The target was a bacterial acylphosphatase, a small enzyme that hydrolyses acyl phosphates.

Target sequence: MKGVHLRIGGKVQGVFFRAFTRDLANSLGICGFVQNEPDGSVTVEAEGPAERIQSFIEGLRTGPPRAKVMTFALEEQPEKGYVGFELRR

Starting nanobody (VHH) sequence: QVQLVESGGGLVQAGGSLRLSCAASGRTDSVIASGWFRQAPGKEREFVAVVEKVGGGTDYAHSVKGRFTISRDNAKNTVYLQMNSLKPEDTAVYYCAVEAEDDDGIGVDYWGQGTQVTVSS

A model of the two together, with the target as the first chain:
Amino acid sequence: MKGVHLRIGGKVQGVFFRAFTRDLANSLGICGFVQNEPDGSVTVEAEGPAERIQSFIEGLRTGPPRAKVMTFALEEQPEKGYVGFELRR
Amino acid sequence: QVQLVESGGGLVQAGGSLRLSCAASGRTDSVIASGWFRQAPGKEREFVAVVEKVGGGTDYAHSVKGRFTISRDNAKNTVYLQMNSLKPEDTAVYYCAVEAEDDDGIGVDYWGQGTQVTVSS
Repeated sequence: MKGVHLRIGGKVQGVFFRAFTRDLANSLGICGFVQNEPDGSVTVEAEGPAERIQSFIEGLRTGPPRAKVMTFALEEQPEKGYVGFELRR
Repeated sequence: QVQLVESGGGLVQAGGSLRLSCAASGRTDSVIASGWFRQAPGKEREFVAVVEKVGGGTDYAHSVKGRFTISRDNAKNTVYLQMNSLKPEDTAVYYCAVEAEDDDGIGVDYWGQGTQVTVSS
């Protein structure tokens, strides 16, 4: 099990990025949350098997069709015990 | 703060056309983008089409490109999906969605209840 914290910048709000992220997480069995930030960026915390987390990260670097991912900050973190994948603010 | 009501679904023969409508009400001035998604029985929900409010940029799932057109009537706060050359594999519940800004400028997603489209061979 691996935990990550992501901060994703660019054209990532107003393009259904959070819906894309939740659908991807559910397809991979990833737990965590996604949240829009006031500065226009998106925060994601995710935990799951290391191989599944890698696939999740690869998908988020692409994003949904209208997204333009310009920055992608990734930090590893301890598991926090998330259940399911939540759309927060 | 935004309510969405879909209409226009129904039964149609393969090769036919339907036009879906999605009427938005509430704080519609806060909408950033509108889109359509669909979910067929036993499948995961999939993206169909999106239109941005500012600039009018559009994009489509590969499976519908050239057959479906999304459009927006800002005066009526209504988004349309014109579906031409329909195929049985287009059978699904179609959901309208918007991303809108809340009072803090943060995007929030709103979804309609869905409308059934059935394409018979």

The site on the target comprised a loop containing Gln13 to Phe16, the following helix with Arg18, Ala19 and Asp23, the strand residue Asn36, and outlying residues including Lys11, Pro65, Arg66 and Arg89. Numbering ran sequentially along each chain and followed no antibody scheme. All structures and binding effects described here were computed, and none was measured. Each step mutated the nanobody and was compared with the current lead, initially the starting design.

Step 1 introduced p.Ser34Pro/p.Ile106Gly; relative to the current lead, predicted binding deteriorated sharply. In CDR1, Ser34 had only grazed the target's Phe16, while Ile106 in CDR3 had rested against its Asn36, Pro38 and Arg89. The variant could not be placed reliably. Proline may have distorted the backbone, or glycine may have loosened CDR3.

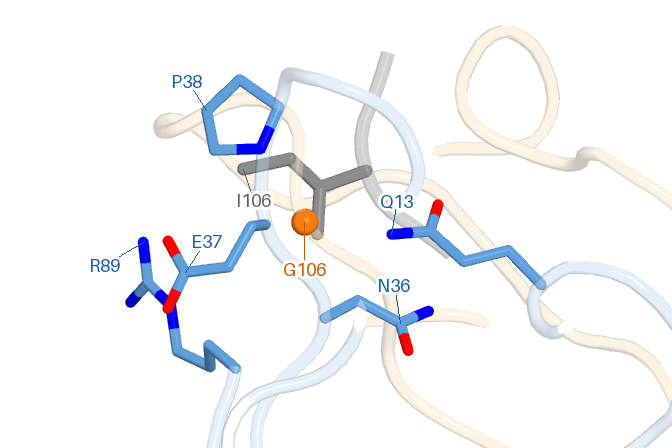
The p.Ile106Gly site near target Asn36, Pro38 and Arg89, with the old side chain in gray, the new in orange and target residues in blue. Each close-up shows one of several predicted models, with close polar atoms joined by dashes; only those that persist from model to model count as bonds in the text.

In step 2, the effect of p.Ile106Leu on predicted binding was about neutral. Leucine still met target Asn36 and Pro38 and exchanged Arg89 for Glu37, while the binder's Glu99 gained contacts with Val15, Phe16 and Arg18. Either aliphatic isomer appeared acceptable, and Ile106 stayed.

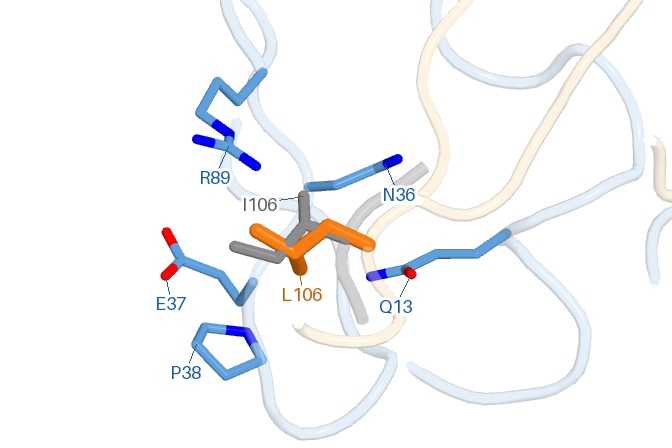
The p.Ile106Leu site with target Asn36, Glu37, Pro38 and Arg89.

For step 3, our model suggested that p.Ala97Met/p.Asp102Glu hindered recognition of the target. In CDR3, Ala97 had lain against target Phe16, and Asp102 had formed a salt bridge with Arg89. Both replacements were longer, and methionine may have crowded the aromatic ring, but no dependable complex emerged to show this.

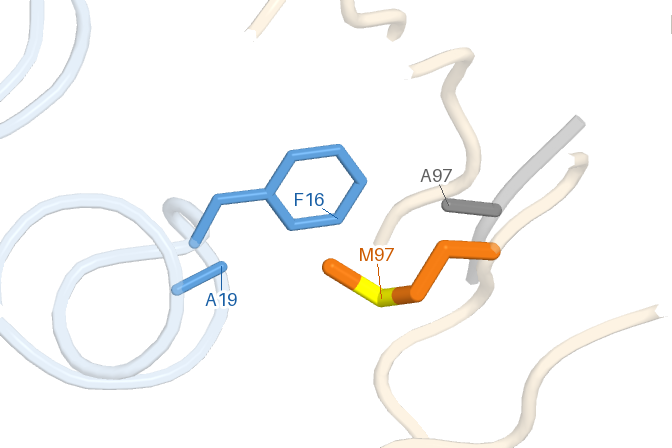
The p.Ala97Met site with target Phe16 and Ala19.

For the p.Glu101Phe/p.Val108Thr variant of step 4, predicted affinity rose, making it the current lead. CDR3 residue 101 had no stable target contact before or after, and Thr108 merely brushed Arg18, as valine had, and also Arg89. Elsewhere, the binder's Asp59 gained a salt bridge to Arg66 and Gly107 a backbone hydrogen bond to Gln13, while Thr58 lost its bond to Arg66. The benefit may have been indirect and could not be assigned to either mutation.

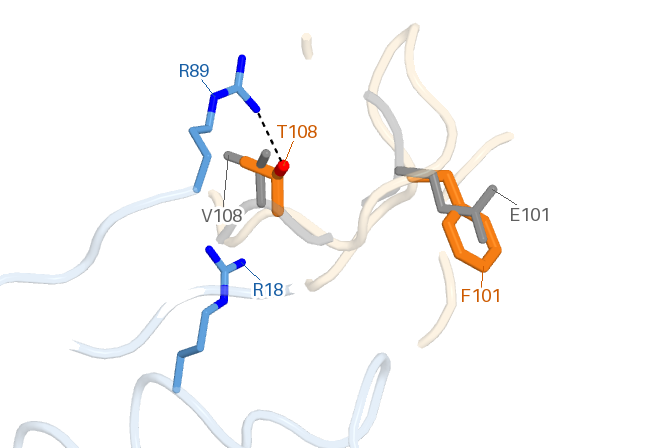
The p.Glu101Phe/p.Val108Thr sites with target Arg18 and Arg89.

Predicted affinity after p.Val50Thr/p.Thr108Val, in step 5, was essentially unchanged. CDR2 residue 50 kept its contact with target Arg66 but, as the more polar threonine, lost Phe16. Residue 108 remained peripheral. These similarly shaped exchanges seemed tolerable together, and the current lead was kept.

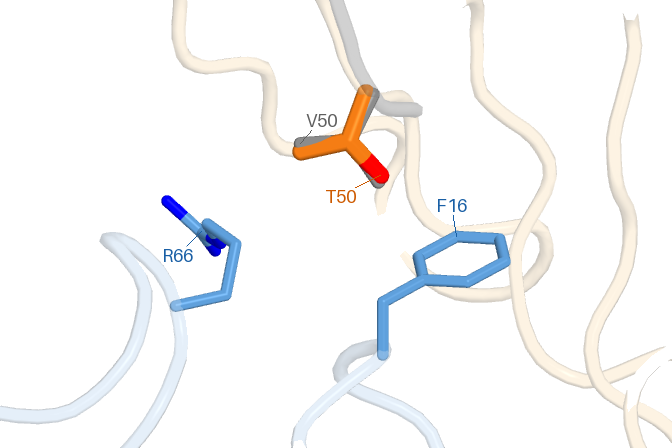
The p.Val50Thr site with target Phe16 and Arg66.

Step 6 introduced p.Gly107Pro/p.Asp109Lys; modelled binding deteriorated greatly. The Gly107 backbone had hydrogen-bonded to target Gln13, Arg18 and Asn36, and Asp109 had paired with Arg18. No trustworthy pose was obtained. Proline lacks an amide hydrogen and lysine would repel arginine, so either could have disrupted this part of CDR3.

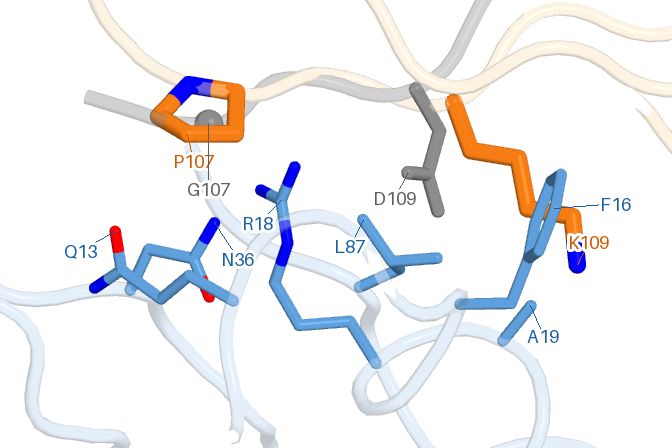
The p.Gly107Pro/p.Asp109Lys sites with target Gln13, Arg18 and Asn36.

In step 7, the effect of p.Ser34Arg/p.Asp59Glu on predicted binding was a large reduction. Arg34, like serine, scarcely reached target Phe16. In CDR2, Glu59 still lay against Pro65 and Arg66 but lacked the salt bridge that aspartate had made to Arg66. The longer acid may have been misaligned, or the bulky Arg34 poorly accommodated within the nanobody.

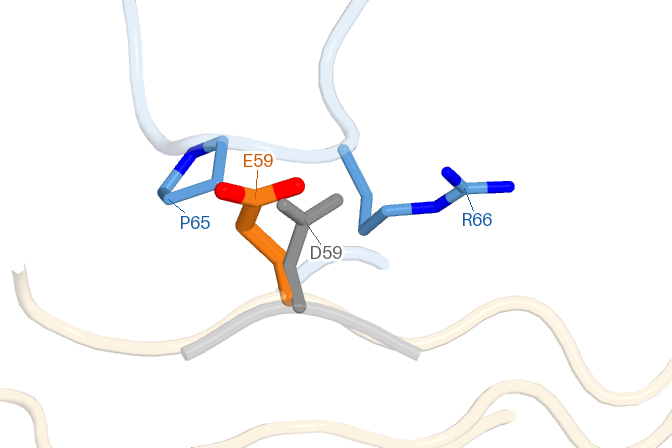
The p.Asp59Glu site with target Pro65 and Arg66.

For step 8, our model suggested that p.Gly107Arg strongly hindered recognition. Arginine touched and hydrogen-bonded to target Gln13 and kept the backbone bond to Arg18, but the bond to Asn36 disappeared. The binder's Ile106 also left Asn36 and Pro38, and Asp59 lost its salt bridge. A long cationic side chain probably sat poorly so near the target's Arg18.

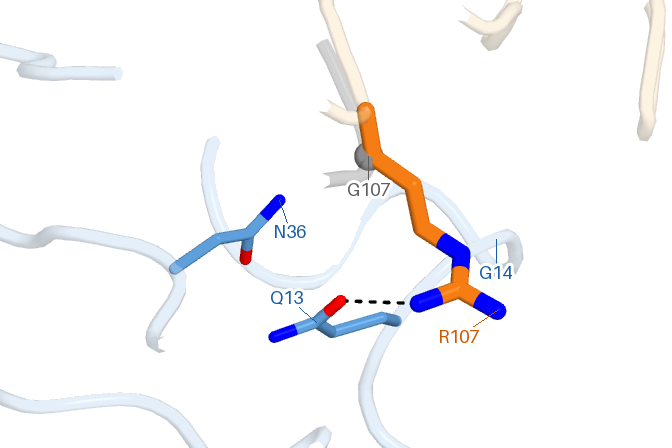
The p.Gly107Arg site with target Gln13, Gly14 and Asn36.

For the p.Ala33Asn variant of step 9, predicted affinity fell. Alanine in CDR1 had only skimmed target Gly14 and Phe16, whereas asparagine hydrogen-bonded to the Gly14 backbone and leaned on Phe16. The binder's Glu99 and Asp104 also gained salt bridges, to Arg18 and Arg89 respectively. These gains did not explain the decline, although removing water from a polar amide beside an aromatic ring may have been costly.

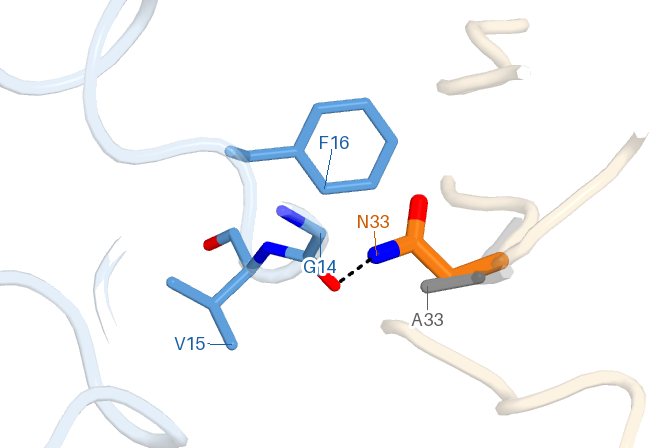
The p.Ala33Asn site with target Gly14, Val15 and Phe16.

Predicted affinity after p.Ile32Tyr/p.Ser34Asn, in step 10, was reduced. Tyr32 covered target Gly14 as isoleucine had, and Asn34 remained marginal to Phe16. The binder lost the Asp59 salt bridge to Arg66 and the Gly107 bond to Gln13, suggesting that the larger CDR1 residues shifted the fit without adding useful contact.

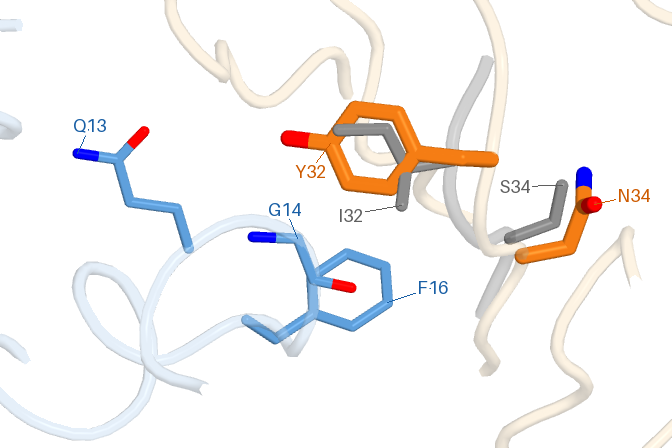
The p.Ile32Tyr/p.Ser34Asn sites with target Gln13, Gly14 and Phe16.

Step 11 introduced p.Gly107Ile/p.Thr108Val; predicted binding improved, and this became the current lead. Ile107 lost glycine's hydrogen bond to target Gln13 but settled against Gln13 and Gly14, retaining the backbone bonds to Arg18 and Asn36. Val108, the starting residue, stayed peripheral. The binder's Glu99 gained a salt bridge to Arg18 and Arg45 drew against Asp23, while Ile106 left Asn36 and Pro38. Nonpolar coverage with the Asn36 bond intact was a plausible advantage over Arg107, although the isoleucine was not tested alone.

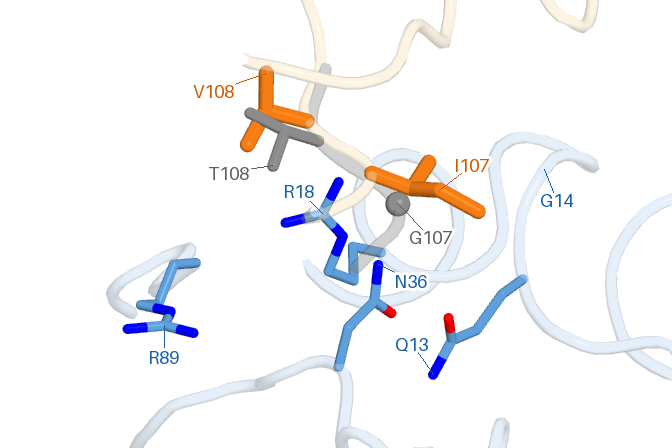
The p.Gly107Ile/p.Thr108Val sites with target Gln13, Gly14, Arg18 and Asn36.

In step 12, the effect of p.Ala97Tyr/p.Ile106Tyr on computed binding was a marked reduction. Tyr97 reached target Ala19 as well as Phe16, and Tyr106 added Pro38 to the existing Arg89 contact. However, the binder's Glu99 lost its salt bridge to Arg18, and the framework residues Arg45 and Trp111 lost close contact with Asp23 and Ala19. The added bulk may have pushed the nanobody off the helix.

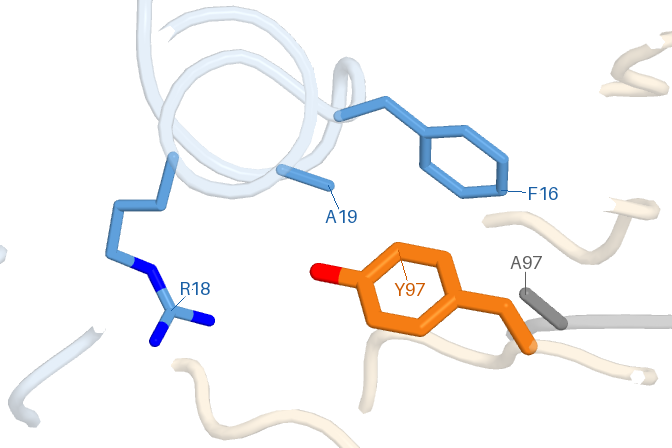
The p.Ala97Tyr site with target Phe16, Arg18 and Ala19.

For step 13, our model suggested that p.Ala33Ile enhanced recognition, and the variant became the current lead. Where alanine had made only glancing contact, isoleucine nestled against target Val15, Phe16 and Arg66. The binder's Trp111 lost Ala19, but an unfavorable approach of its Arg45 to target Arg22 also vanished. Together with the asparagine result, this implied that the space beside Phe16 preferred hydrophobic filling to a polar group.

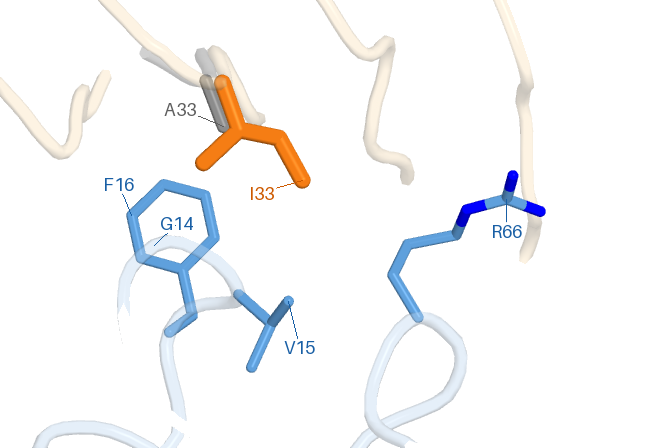
The p.Ala33Ile site with target Val15, Phe16 and Arg66.

For the p.Gly57Leu/p.Ala97Val variant of step 14, predicted affinity fell. Leu57 in CDR2 lay against target Arg66, which glycine had hardly reached, Val97 kept the Phe16 contact, and framework Phe37 gained Ala19. The contacts did not account for the loss; crowding at residue 97 or the removal of a flexible glycine might have contributed.

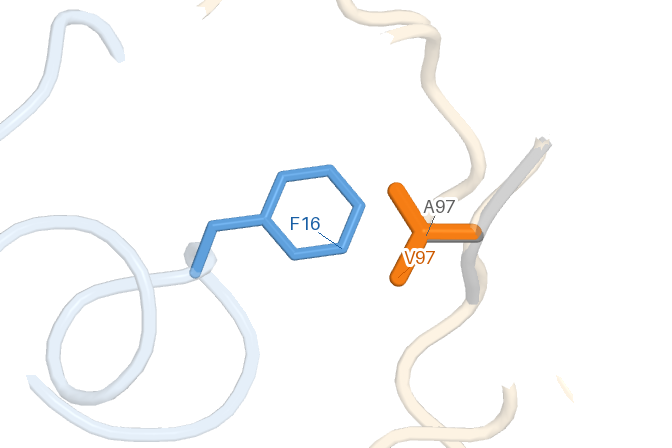
The p.Ala97Val site with target Phe16.

Predicted affinity after p.Glu52Thr/p.Asp59Asn, in step 15, was reduced. Glu52 had formed salt bridges with target Lys11 and Arg66, whereas threonine only grazed Arg66. Asn59 kept Pro65 but offered Arg66 a hydrogen bond in place of a salt bridge. Neutralizing both CDR2 acids probably weakened attraction to this basic patch.

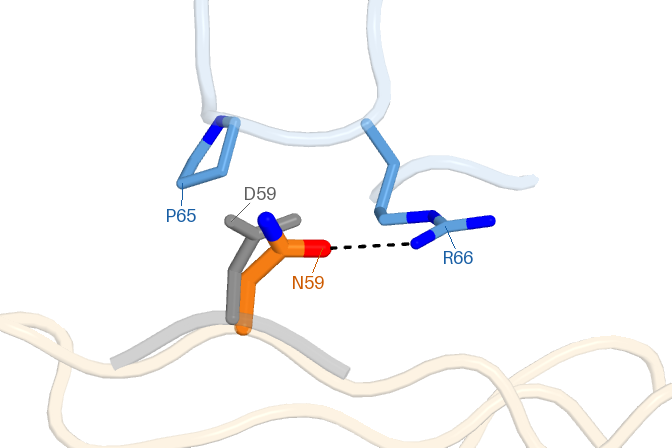
The p.Asp59Asn site with target Pro65 and Arg66.

Step 16 introduced p.Ala97Ile; predicted binding deteriorated steeply. Isoleucine still touched target Phe16, but the binder's Glu99 lost its salt bridge to Arg18, and Arg45 again approached the like-charged Arg22. This single mutation supported the inference, consistent with the methionine, tyrosine and valine variants, that residue 97 had little room beyond a methyl group.

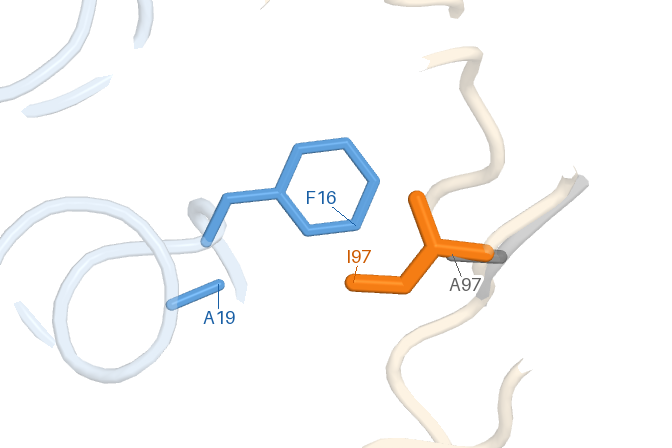
The p.Ala97Ile site with target Phe16 and Ala19.

The best design was therefore that of step 13, carrying p.Ala33Ile/p.Glu101Phe/p.Gly107Ile relative to the start. Its interface was modelled with confidence, and it was predicted to bind far better than the starting nanobody.

Final sequence: QVQLVESGGGLVQAGGSLRLSCAASGRTDSVIISGWFRQAPGKEREFVAVVEKVGGGTDYAHSVKGRFTISRDNAKNTVYLQMNSLKPEDTAVYYCAVEAFDDDGIIVDYWGQGTQVTVSS

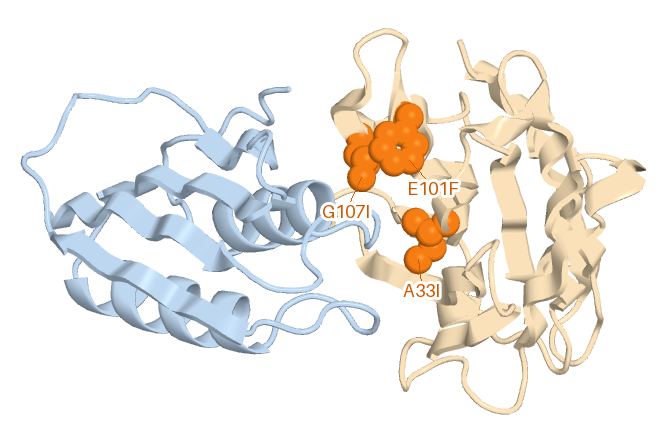
The final complex, with the target in pale blue, the binder in pale orange and side chains differing from the start as orange spheres.

Overall, the predictions favored a closely fitted nonpolar surface around the target's Phe16, supplied by the binder's Ile33, Phe37, Val50 and a small Ala97. Beside it, Ile32 and Ile107 covered target Gly14, with the backbone of residue 107 bonding to Arg18 and Asn36. Acidic side chains suited the target's basic residues: Glu52 for Lys11 and Arg66, Asp59 for Arg66, and Glu99 and Asp109 for Arg18, with Glu99 also bonding to the backbone from Gly14 to Phe16. The framework contributed Arg45 against target Asp23 and Phe47 against Pro65, while binder positions 106 and 108 appeared to tolerate conservative exchanges.

The predictions argued against enlarging binder residue 97, or placing asparagine at 33 or arginine at 107. Less certainly, because the mutations came in pairs, they also disfavored replacing Ser34, altering the acids at 52, 59 and 109, and introducing proline at 107. Additional contacts alone did not ensure better predicted binding; hydrophobic bulk seemed to help where there was space for it and the polar anchors to Arg18, Asn36 and Arg66 were preserved.